# Reading the interface between a minibinder and a UPF0303 protein

The surface covered by the binder was a patchwork of helices, loops and a little strand, with charged side chains lying among aromatic and aliphatic ones. It belonged to the bacterial UPF0303 protein E0D97_06435. Every structure and every effect on binding described here was a computed prediction, not a measurement.

The target sequence: MAIADDIETLKRQEEALLFETFTEDDAWALGSRMRQRAADQNLPLVIDIQIAGRPLFYSALPGTSPDNPEWVRRKINVVMRYHKCSYRVSREIAAGGGALDELRGVAPIDFAPHGGCFPVHIRSVGVVGTVTVSGIPQREDHRFVFESLCEFLGTDPAPIALGLEG

The starting minibinder, 70 residues long: MLSLKKVKRILKYFKSFFPDEPLKNAQDLLDRIKYAYDNYPEYQAIFDLYGVSAEEFYKSFEKHKKYLDQ

At each step, a script made one or two substitutions in the running best, and the variant was compared with that design. Substituted residues always belonged to the binder.

## The first helix and the third

Step 1 changed Ser16 to Thr and Phe17 to Val in the binder's first helix. Neither old residue had assignable contacts, because the starting design could not be placed reliably on the target. Given these substitutions, the binder was predicted to bind far better, and both were kept. Thr16 now rested against target Pro108 and Ile109, and Val17 against target Trp71, Arg74 and Pro108. Threonine's extra methyl group may have suited that nonpolar loop, but the two contributions were not separated.

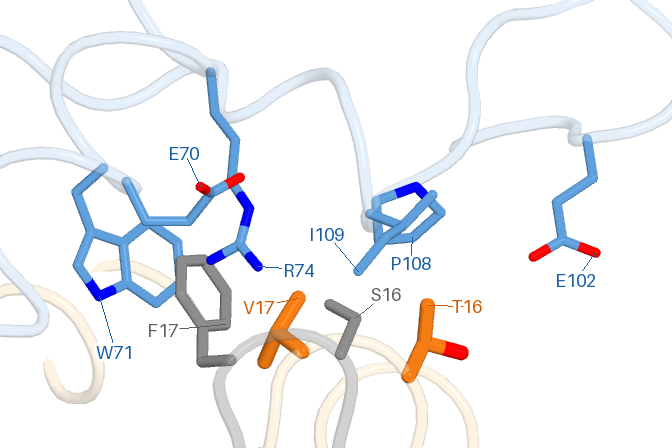
Ser16 to Thr and Phe17 to Val, with old side chains in gray, new ones in orange, and target residues including Trp71, Arg74, Pro108 and Ile109 in blue. Dashes in these pictures mark polar contacts in a single prediction; the discussion ignores those that don't recur across predictions.

Step 2 changed Gln44 to Arg and Leu49 to Arg in the third helix. Gln44 had grazed target Pro137, while Leu49 had lain against target Ile93 and Pro113. Our calculations indicated that the pair strongly disfavored complex formation. No dependable bound arrangement remained. A charge forced into leucine's nonpolar site was a plausible cause, although Arg44 may have contributed.

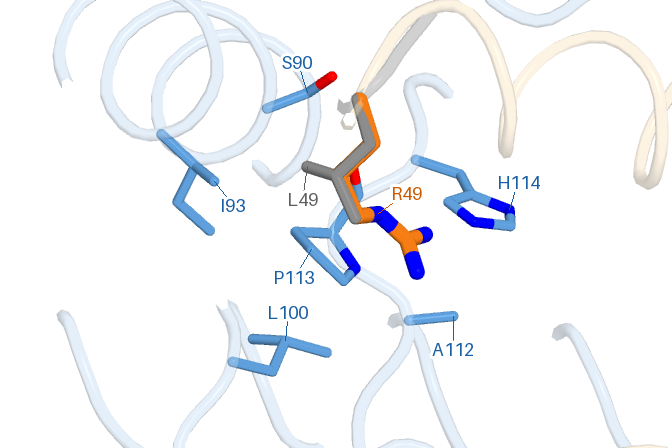
Leu49 to Arg, overlaid on the earlier design's pose, near target Ser90, Ile93 and Pro113.

Step 3 changed Asp28 to Glu in the second helix and Tyr40 to Asn in a loop. Asp28 had no lasting partner on the target, and Tyr40 had leaned on target Ser65. For this pair, predicted binding was higher, and both substitutions joined the running best. Glu28 also lacked a steady contact, and Asn40 only brushed target Asp67 and Trp71, so the contacts did not explain the gain.

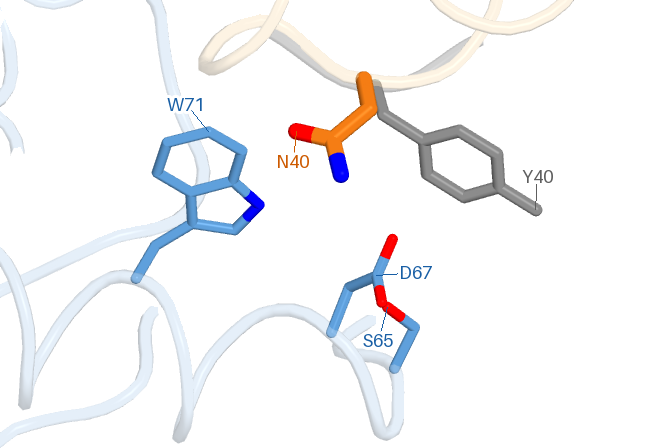
Tyr40 to Asn beside target Ser65, Asp67 and Trp71.

## Around the target's Trp71, Lys75 and neighboring loops

Step 4 changed Arg9 to Leu in the first helix and Glu42 to Ala in the third. Arg9 had formed a salt bridge with target Asp101. Glu42 had lain against target Trp71, paired with Lys75 and hydrogen-bonded to His114 and Ser134, close to the like charge of Asp141. These two substitutions greatly weakened modelled binding. The variant had no convincing placement, perhaps because two salt bridges had been removed at once.

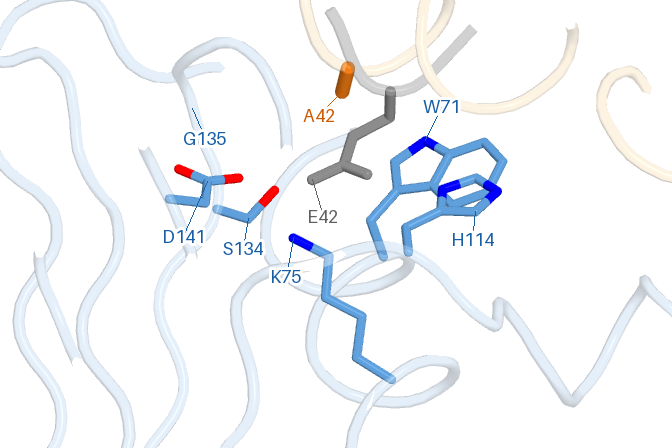
Glu42 to Ala, overlaid on the earlier design's pose, among target Trp71, Lys75, His114 and Ser134.

Step 5 changed Ile46 to Leu in the third helix, where isoleucine had lightly touched target Trp71 and His114. Predicted affinity afterward was reduced. Leu46 pressed more fully against both residues, binder Pro19 reached target Ile109, and binder Asp48 paired with target Arg91, while binder Val17 lost target Pro108. Leucine's different branching may have shifted the fit, and added contacts did not amount to a better design.

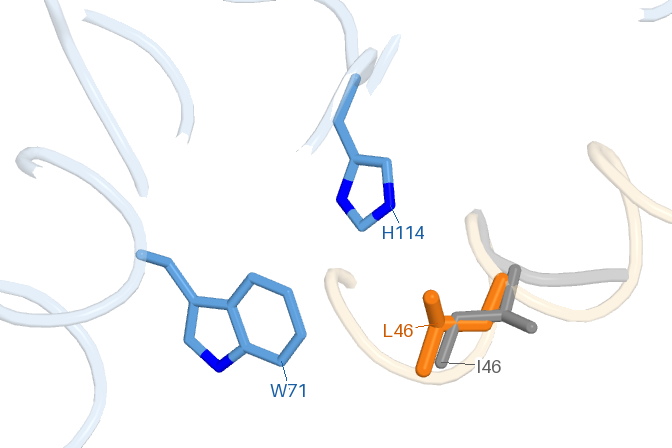
Ile46 to Leu beside target Trp71 and His114.

Step 6 changed Pro41 to Ile and Leu49 to Met, both in the third helix. Pro41 had sat against target Ile136 and Pro137, and Leu49 against target Ser90, Ile93 and Pro113. With these substitutions, the binder was expected to bind far worse. Ile41 added target Gly135, and Met49 traded target Ser90 and Ile93 for Ala99. Binder Tyr13 lost target Leu100, and binder Val17 lost target Trp71 and Arg74, suggesting that the new shapes unsettled the first helix too.

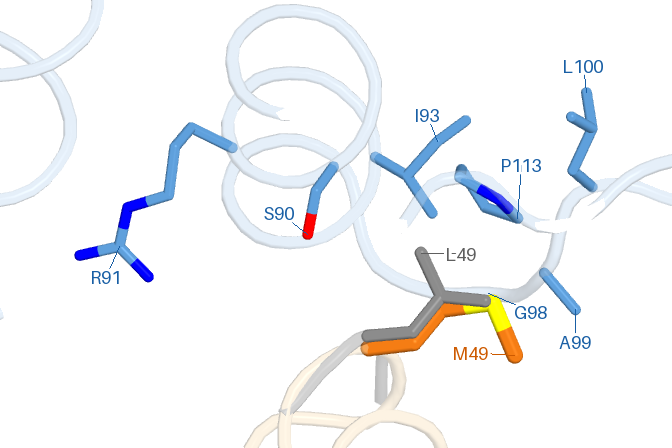
Leu49 to Met among target Ser90, Ile93, Ala99 and Pro113.

Step 7 changed Glu42 to His, replacing only the partner of target Lys75. The calculations indicated that this disfavored complex formation. His42 kept target Trp71 and Ser134 and reached Asn68, but lost the links to Lys75 and His114. Binder Asn40 gained a hydrogen bond to target Asp67, while binder Arg9 lost its salt bridge. A largely neutral ring probably could not replace a carboxylate beside lysine.

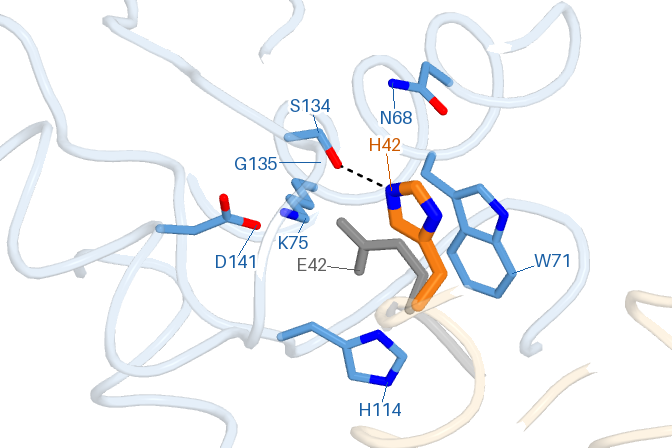
Glu42 to His among target Asn68, Trp71, Lys75 and Ser134.

Step 8 changed Tyr13 to Lys in the first helix and Pro41 to Phe. Tyr13 had covered target Leu100 and Pro108, and Pro41 had met target Ile136 and Pro137. For this pair, computed binding was much lower. The binder could no longer be positioned with confidence. A charge facing nonpolar residues, a bulky ring in proline's place, or both could have been responsible.

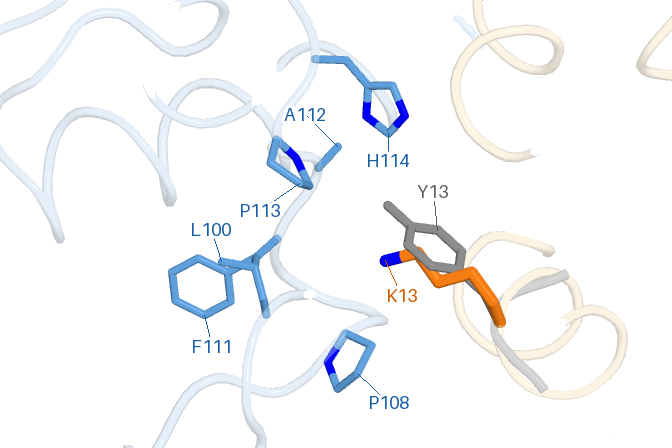
Tyr13 to Lys near target Leu100, Pro108 and His114.

Step 9 changed Glu42 to Asn, again at the site bounded by target Trp71, Lys75, His114 and Ser134. This shorter, neutral side chain weakened predicted binding. Asn42 retained Trp71 and Ser134 but neither Lys75 nor His114, and binder Asn40 again bonded to target Asp67. Together with the histidine result, this suggested that a hydrogen bond to Ser134 was not enough without glutamate's charge and reach.

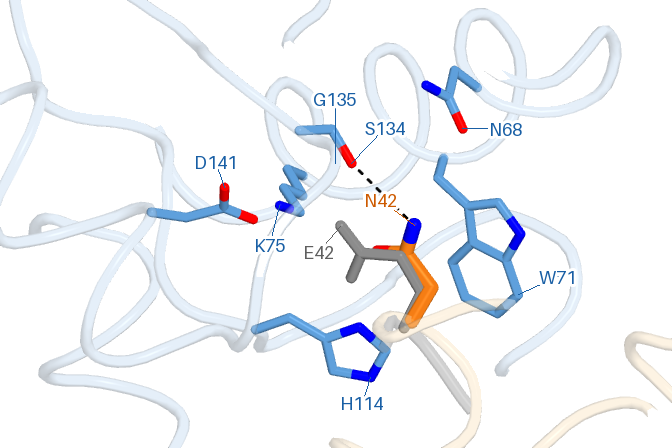
Glu42 to Asn among target Trp71, Lys75, His114 and Ser134.

Step 10 changed Pro41 to Tyr and Glu42 to Ala, neighbors whose contacts had included target Pro137 and Lys75, respectively. Modelled affinity after these substitutions was sharply reduced. No trustworthy complex emerged. Crowding at position 41 and loss of charge at position 42 were both reasonable explanations.

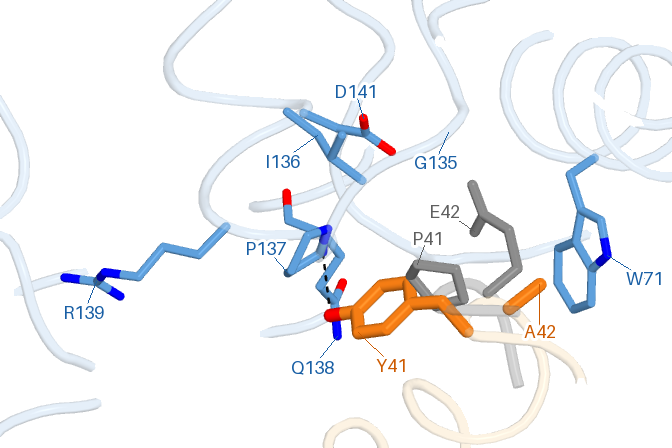
Pro41 to Tyr and Glu42 to Ala near target Trp71, Ile136, Pro137 and Asp141.

## The patches at the target's Arg74 and Pro137

Step 11 changed Val17 to Phe, restoring the starting residue where valine had touched target Trp71, Arg74 and Pro108. Given phenylalanine, the binder was predicted to bind better, and this became the running best. Phe17 lay against Trp71 and Arg74, and binder Thr16 gained hydrogen bonds to Arg74, including one involving backbone. Binder Glu42 settled against target Ser134 but lost His114, and binder Tyr13 lost target Pro108. An aromatic ring probably suited the flat faces of tryptophan and arginine. In hindsight, Thr16 looked the likelier source of the gain in step 1.

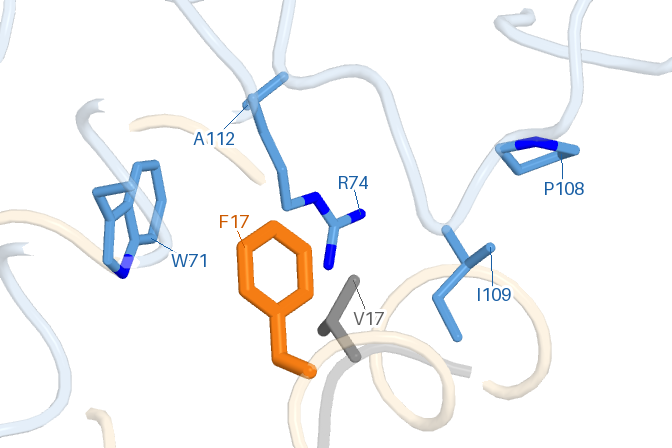
Val17 to Phe beside target Trp71, Arg74 and Pro108.

Step 12 changed Pro41 to Val alone, at the contact with target Ile136 and Pro137. Our calculations indicated that valine disfavored complex formation. Val41 kept both partners and added target Gly135. The binder's first helix gained contacts with target Pro108 and Ile109, but its Tyr13 and Thr16 lost hydrogen bonds to target His114 and Arg74, respectively. Proline's compact, rigid ring may have helped hold the binder in register, consistent with the poor showing of every variant that replaced it.

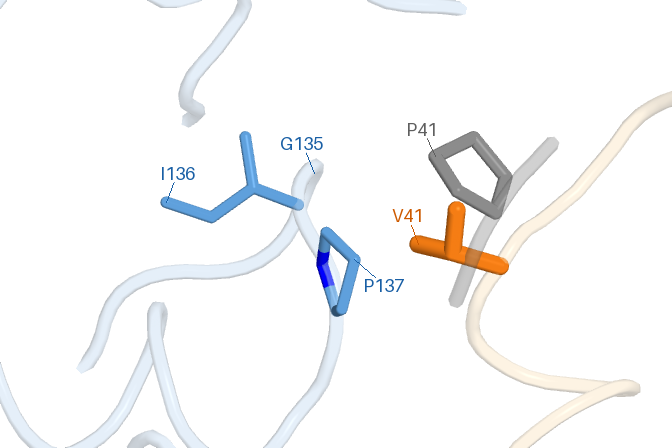
Pro41 to Val beside target Gly135, Ile136 and Pro137.

## Near the target's Asp67 and Gln138

Step 13 changed Ala36 to Lys in the second helix and Gln44 to Glu. Ala36 had made no persistent target contact, and Gln44 had skimmed target Pro137. For this pair, predicted binding was about steady, so neither was kept. Lys36 formed a salt bridge with target Asp67, Glu44 grazed target Gln138, and binder Thr16 lost its packing on target Pro108. The new ion pair may have barely repaid the cost of displacing water.

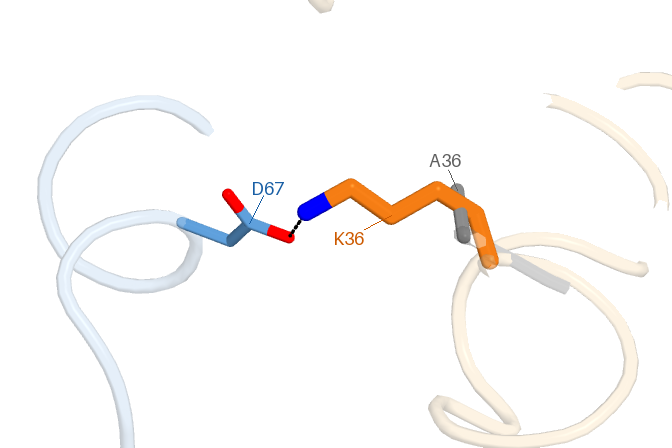
Ala36 to Lys beside target Asp67.

Step 14 changed Gln44 to Glu by itself, at the faint contact with target Pro137. This added negative charge left modelled binding essentially as it was. Glu44 just reached target Gln138, and binder Ala45 gained a contact with target Trp71. Position 44 seemed too peripheral for the difference between amide and acid to matter.

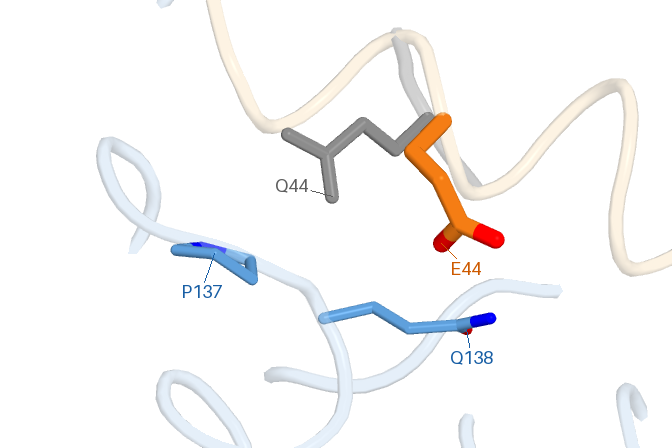
Gln44 to Glu beside target Pro137 and Gln138.

Step 15 combined Gln44 to Glu, next to target Pro137, with Phe61 to Ile in the fourth helix, which had no regular target partner. Computed affinity afterward was roughly unchanged. Glu44 hydrogen-bonded to the backbone of target Gln138, and Ile61 stayed uninvolved. Binder Ala45 gained target Trp71 as binder Ile46 lost it, and binder Leu49 lost target Pro113. Small gains and losses may have cancelled.

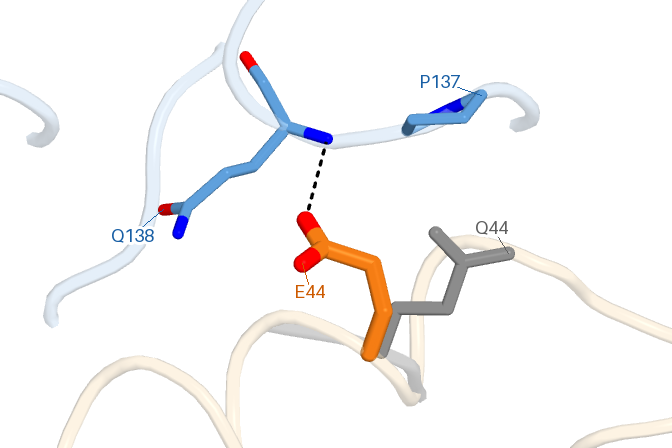
Gln44 to Glu with target Pro137 and Gln138.

Step 16 changed Pro22 to Lys in a loop and Ala36 to Lys. Neither old residue had consistently touched the target. Given both lysines, the binder was expected to bind about as before. Lys22 found no partner, while Lys36 again paired with target Asp67. Binder Pro19 gained target Ile109, and binder Thr16 lost target Pro108. Once more, that salt bridge brought no evident benefit.

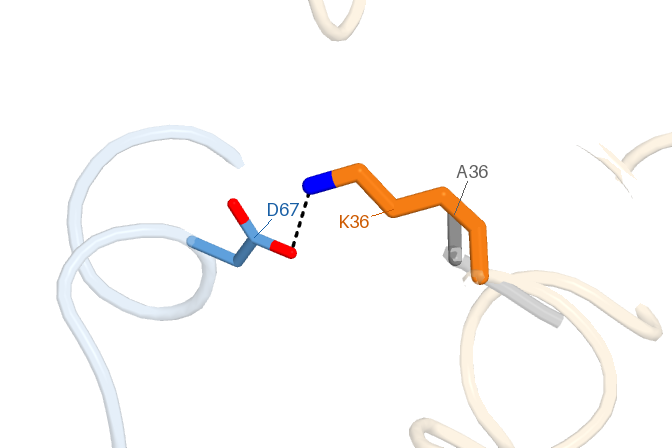
Ala36 to Lys near target Asp67.

Step 17 changed Gln27 to Glu in the second helix and Gln44 to Glu. Only Gln44 had a target contact, the marginal one with Pro137. The calculations indicated that the pair was about neutral toward complex formation. Neither glutamate engaged the target steadily, which probably explained the indifference. The running best remained that of step 11.

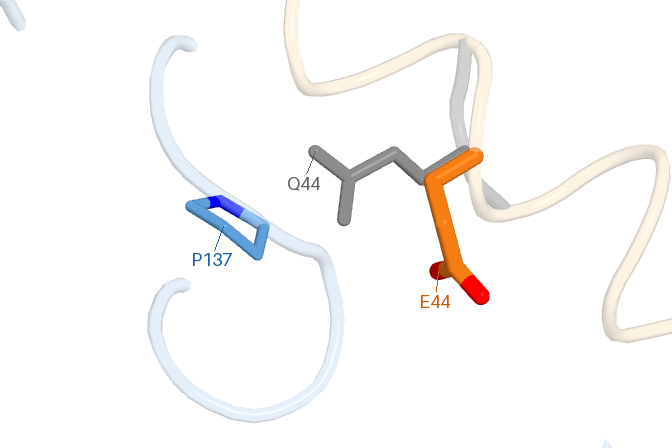
Gln44 to Glu near target Pro137.

## Between the target's Trp71 and His114

Step 18 changed Phe17 to Val and Ile46 to Asn. Both old residues had rested on target Trp71, and Phe17 also on target Arg74. For this pair, predicted binding was far lower. Val17 touched only target Pro108, Asn46 hydrogen-bonded to target His114, and, among other rearrangements, binder Tyr13 and Thr16 lost their hydrogen bonds. Stripping nonpolar cover from Trp71 was a likely cause. Valine had already fared worse than phenylalanine at position 17, so the share due to Asn46 was uncertain.

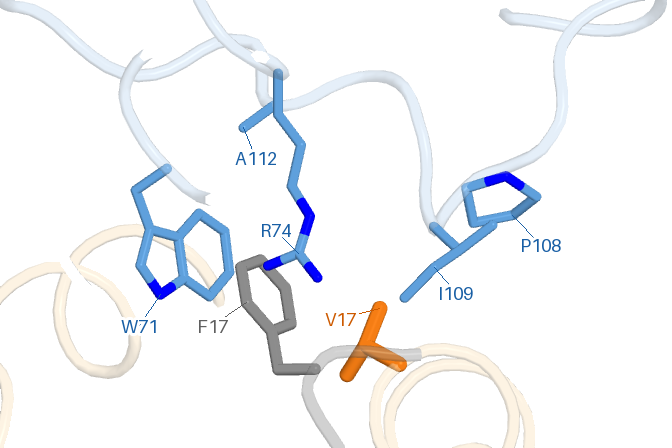
Phe17 to Val beside target Trp71, Arg74 and Pro108.

Step 19 changed Glu42 to Gln and Ala45 to Ile in the third helix. Glu42 had engaged target Trp71, Lys75, Ser134 and the backbone of Gly135. Ala45 had nestled against target His114 and Gln138, with a backbone hydrogen bond to His114. Predicted affinity afterward was greatly reduced. No reliable binding arrangement was found. Glutamine lacked the charge for a salt bridge and isoleucine may have been too bulky, but neither was tested alone.

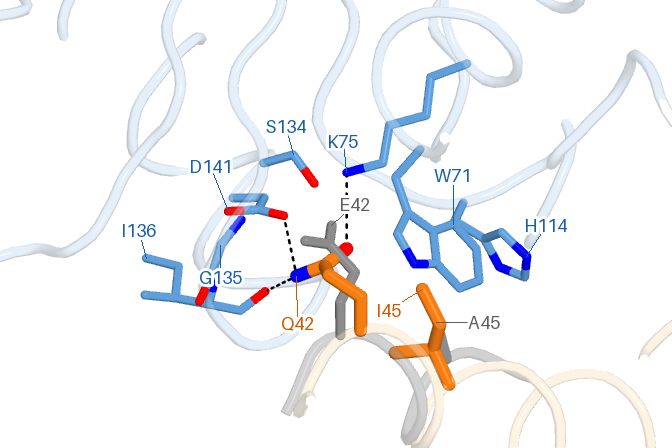
Glu42 to Gln and Ala45 to Ile among target Trp71, Lys75, His114 and Ser134.

## The interface as a whole

The best design overall came from step 11 and was predicted to bind far better than the start. It carried Ser16 to Thr, Asp28 to Glu and Tyr40 to Asn, with the original Phe17 restored.

Its sequence: MLSLKKVKRILKYFKTFFPDEPLKNAQELLDRIKYAYDNNPEYQAIFDLYGVSAEEFYKSFEKHKKYLDQ

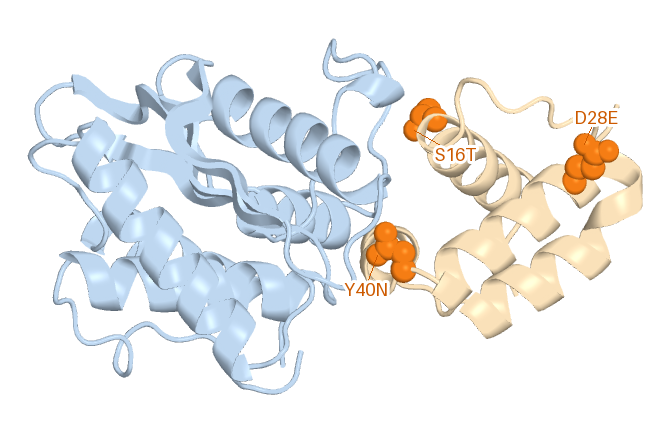
The whole final complex, with the target in pale blue, the binder in pale orange and side chains that differ from the start as orange spheres.

The binder's first and third helices carried the modelled interface. In the first, the predictions favored aromatic Phe17 against target Trp71 and Arg74. The best design also placed the small, hydroxyl-bearing Thr16 by target Arg74, Pro108 and Ile109, and Tyr13 by target Leu100 and His114. Its positive Arg9 and Lys12 met target Asp101 and Glu102.

In the third helix, single substitutions favored compact Pro41 at target Ile136 and Pro137, negative Glu42 at target Lys75, and nonpolar, beta-branched Ile46 at target Trp71. Paired substitutions suggested keeping Ala45 small and Leu49 aliphatic. Binder Tyr43, Asp48 and Tyr50 also made contacts but were never varied.

The predictions argued against neutralizing Glu42, replacing Pro41 or uncovering target Trp71 and, less certainly, against putting positive charges at binder positions 13 and 49. Lysine at binder positions 22 and 36, or glutamate at 27 and 44, was tolerated but offered no predicted advantage.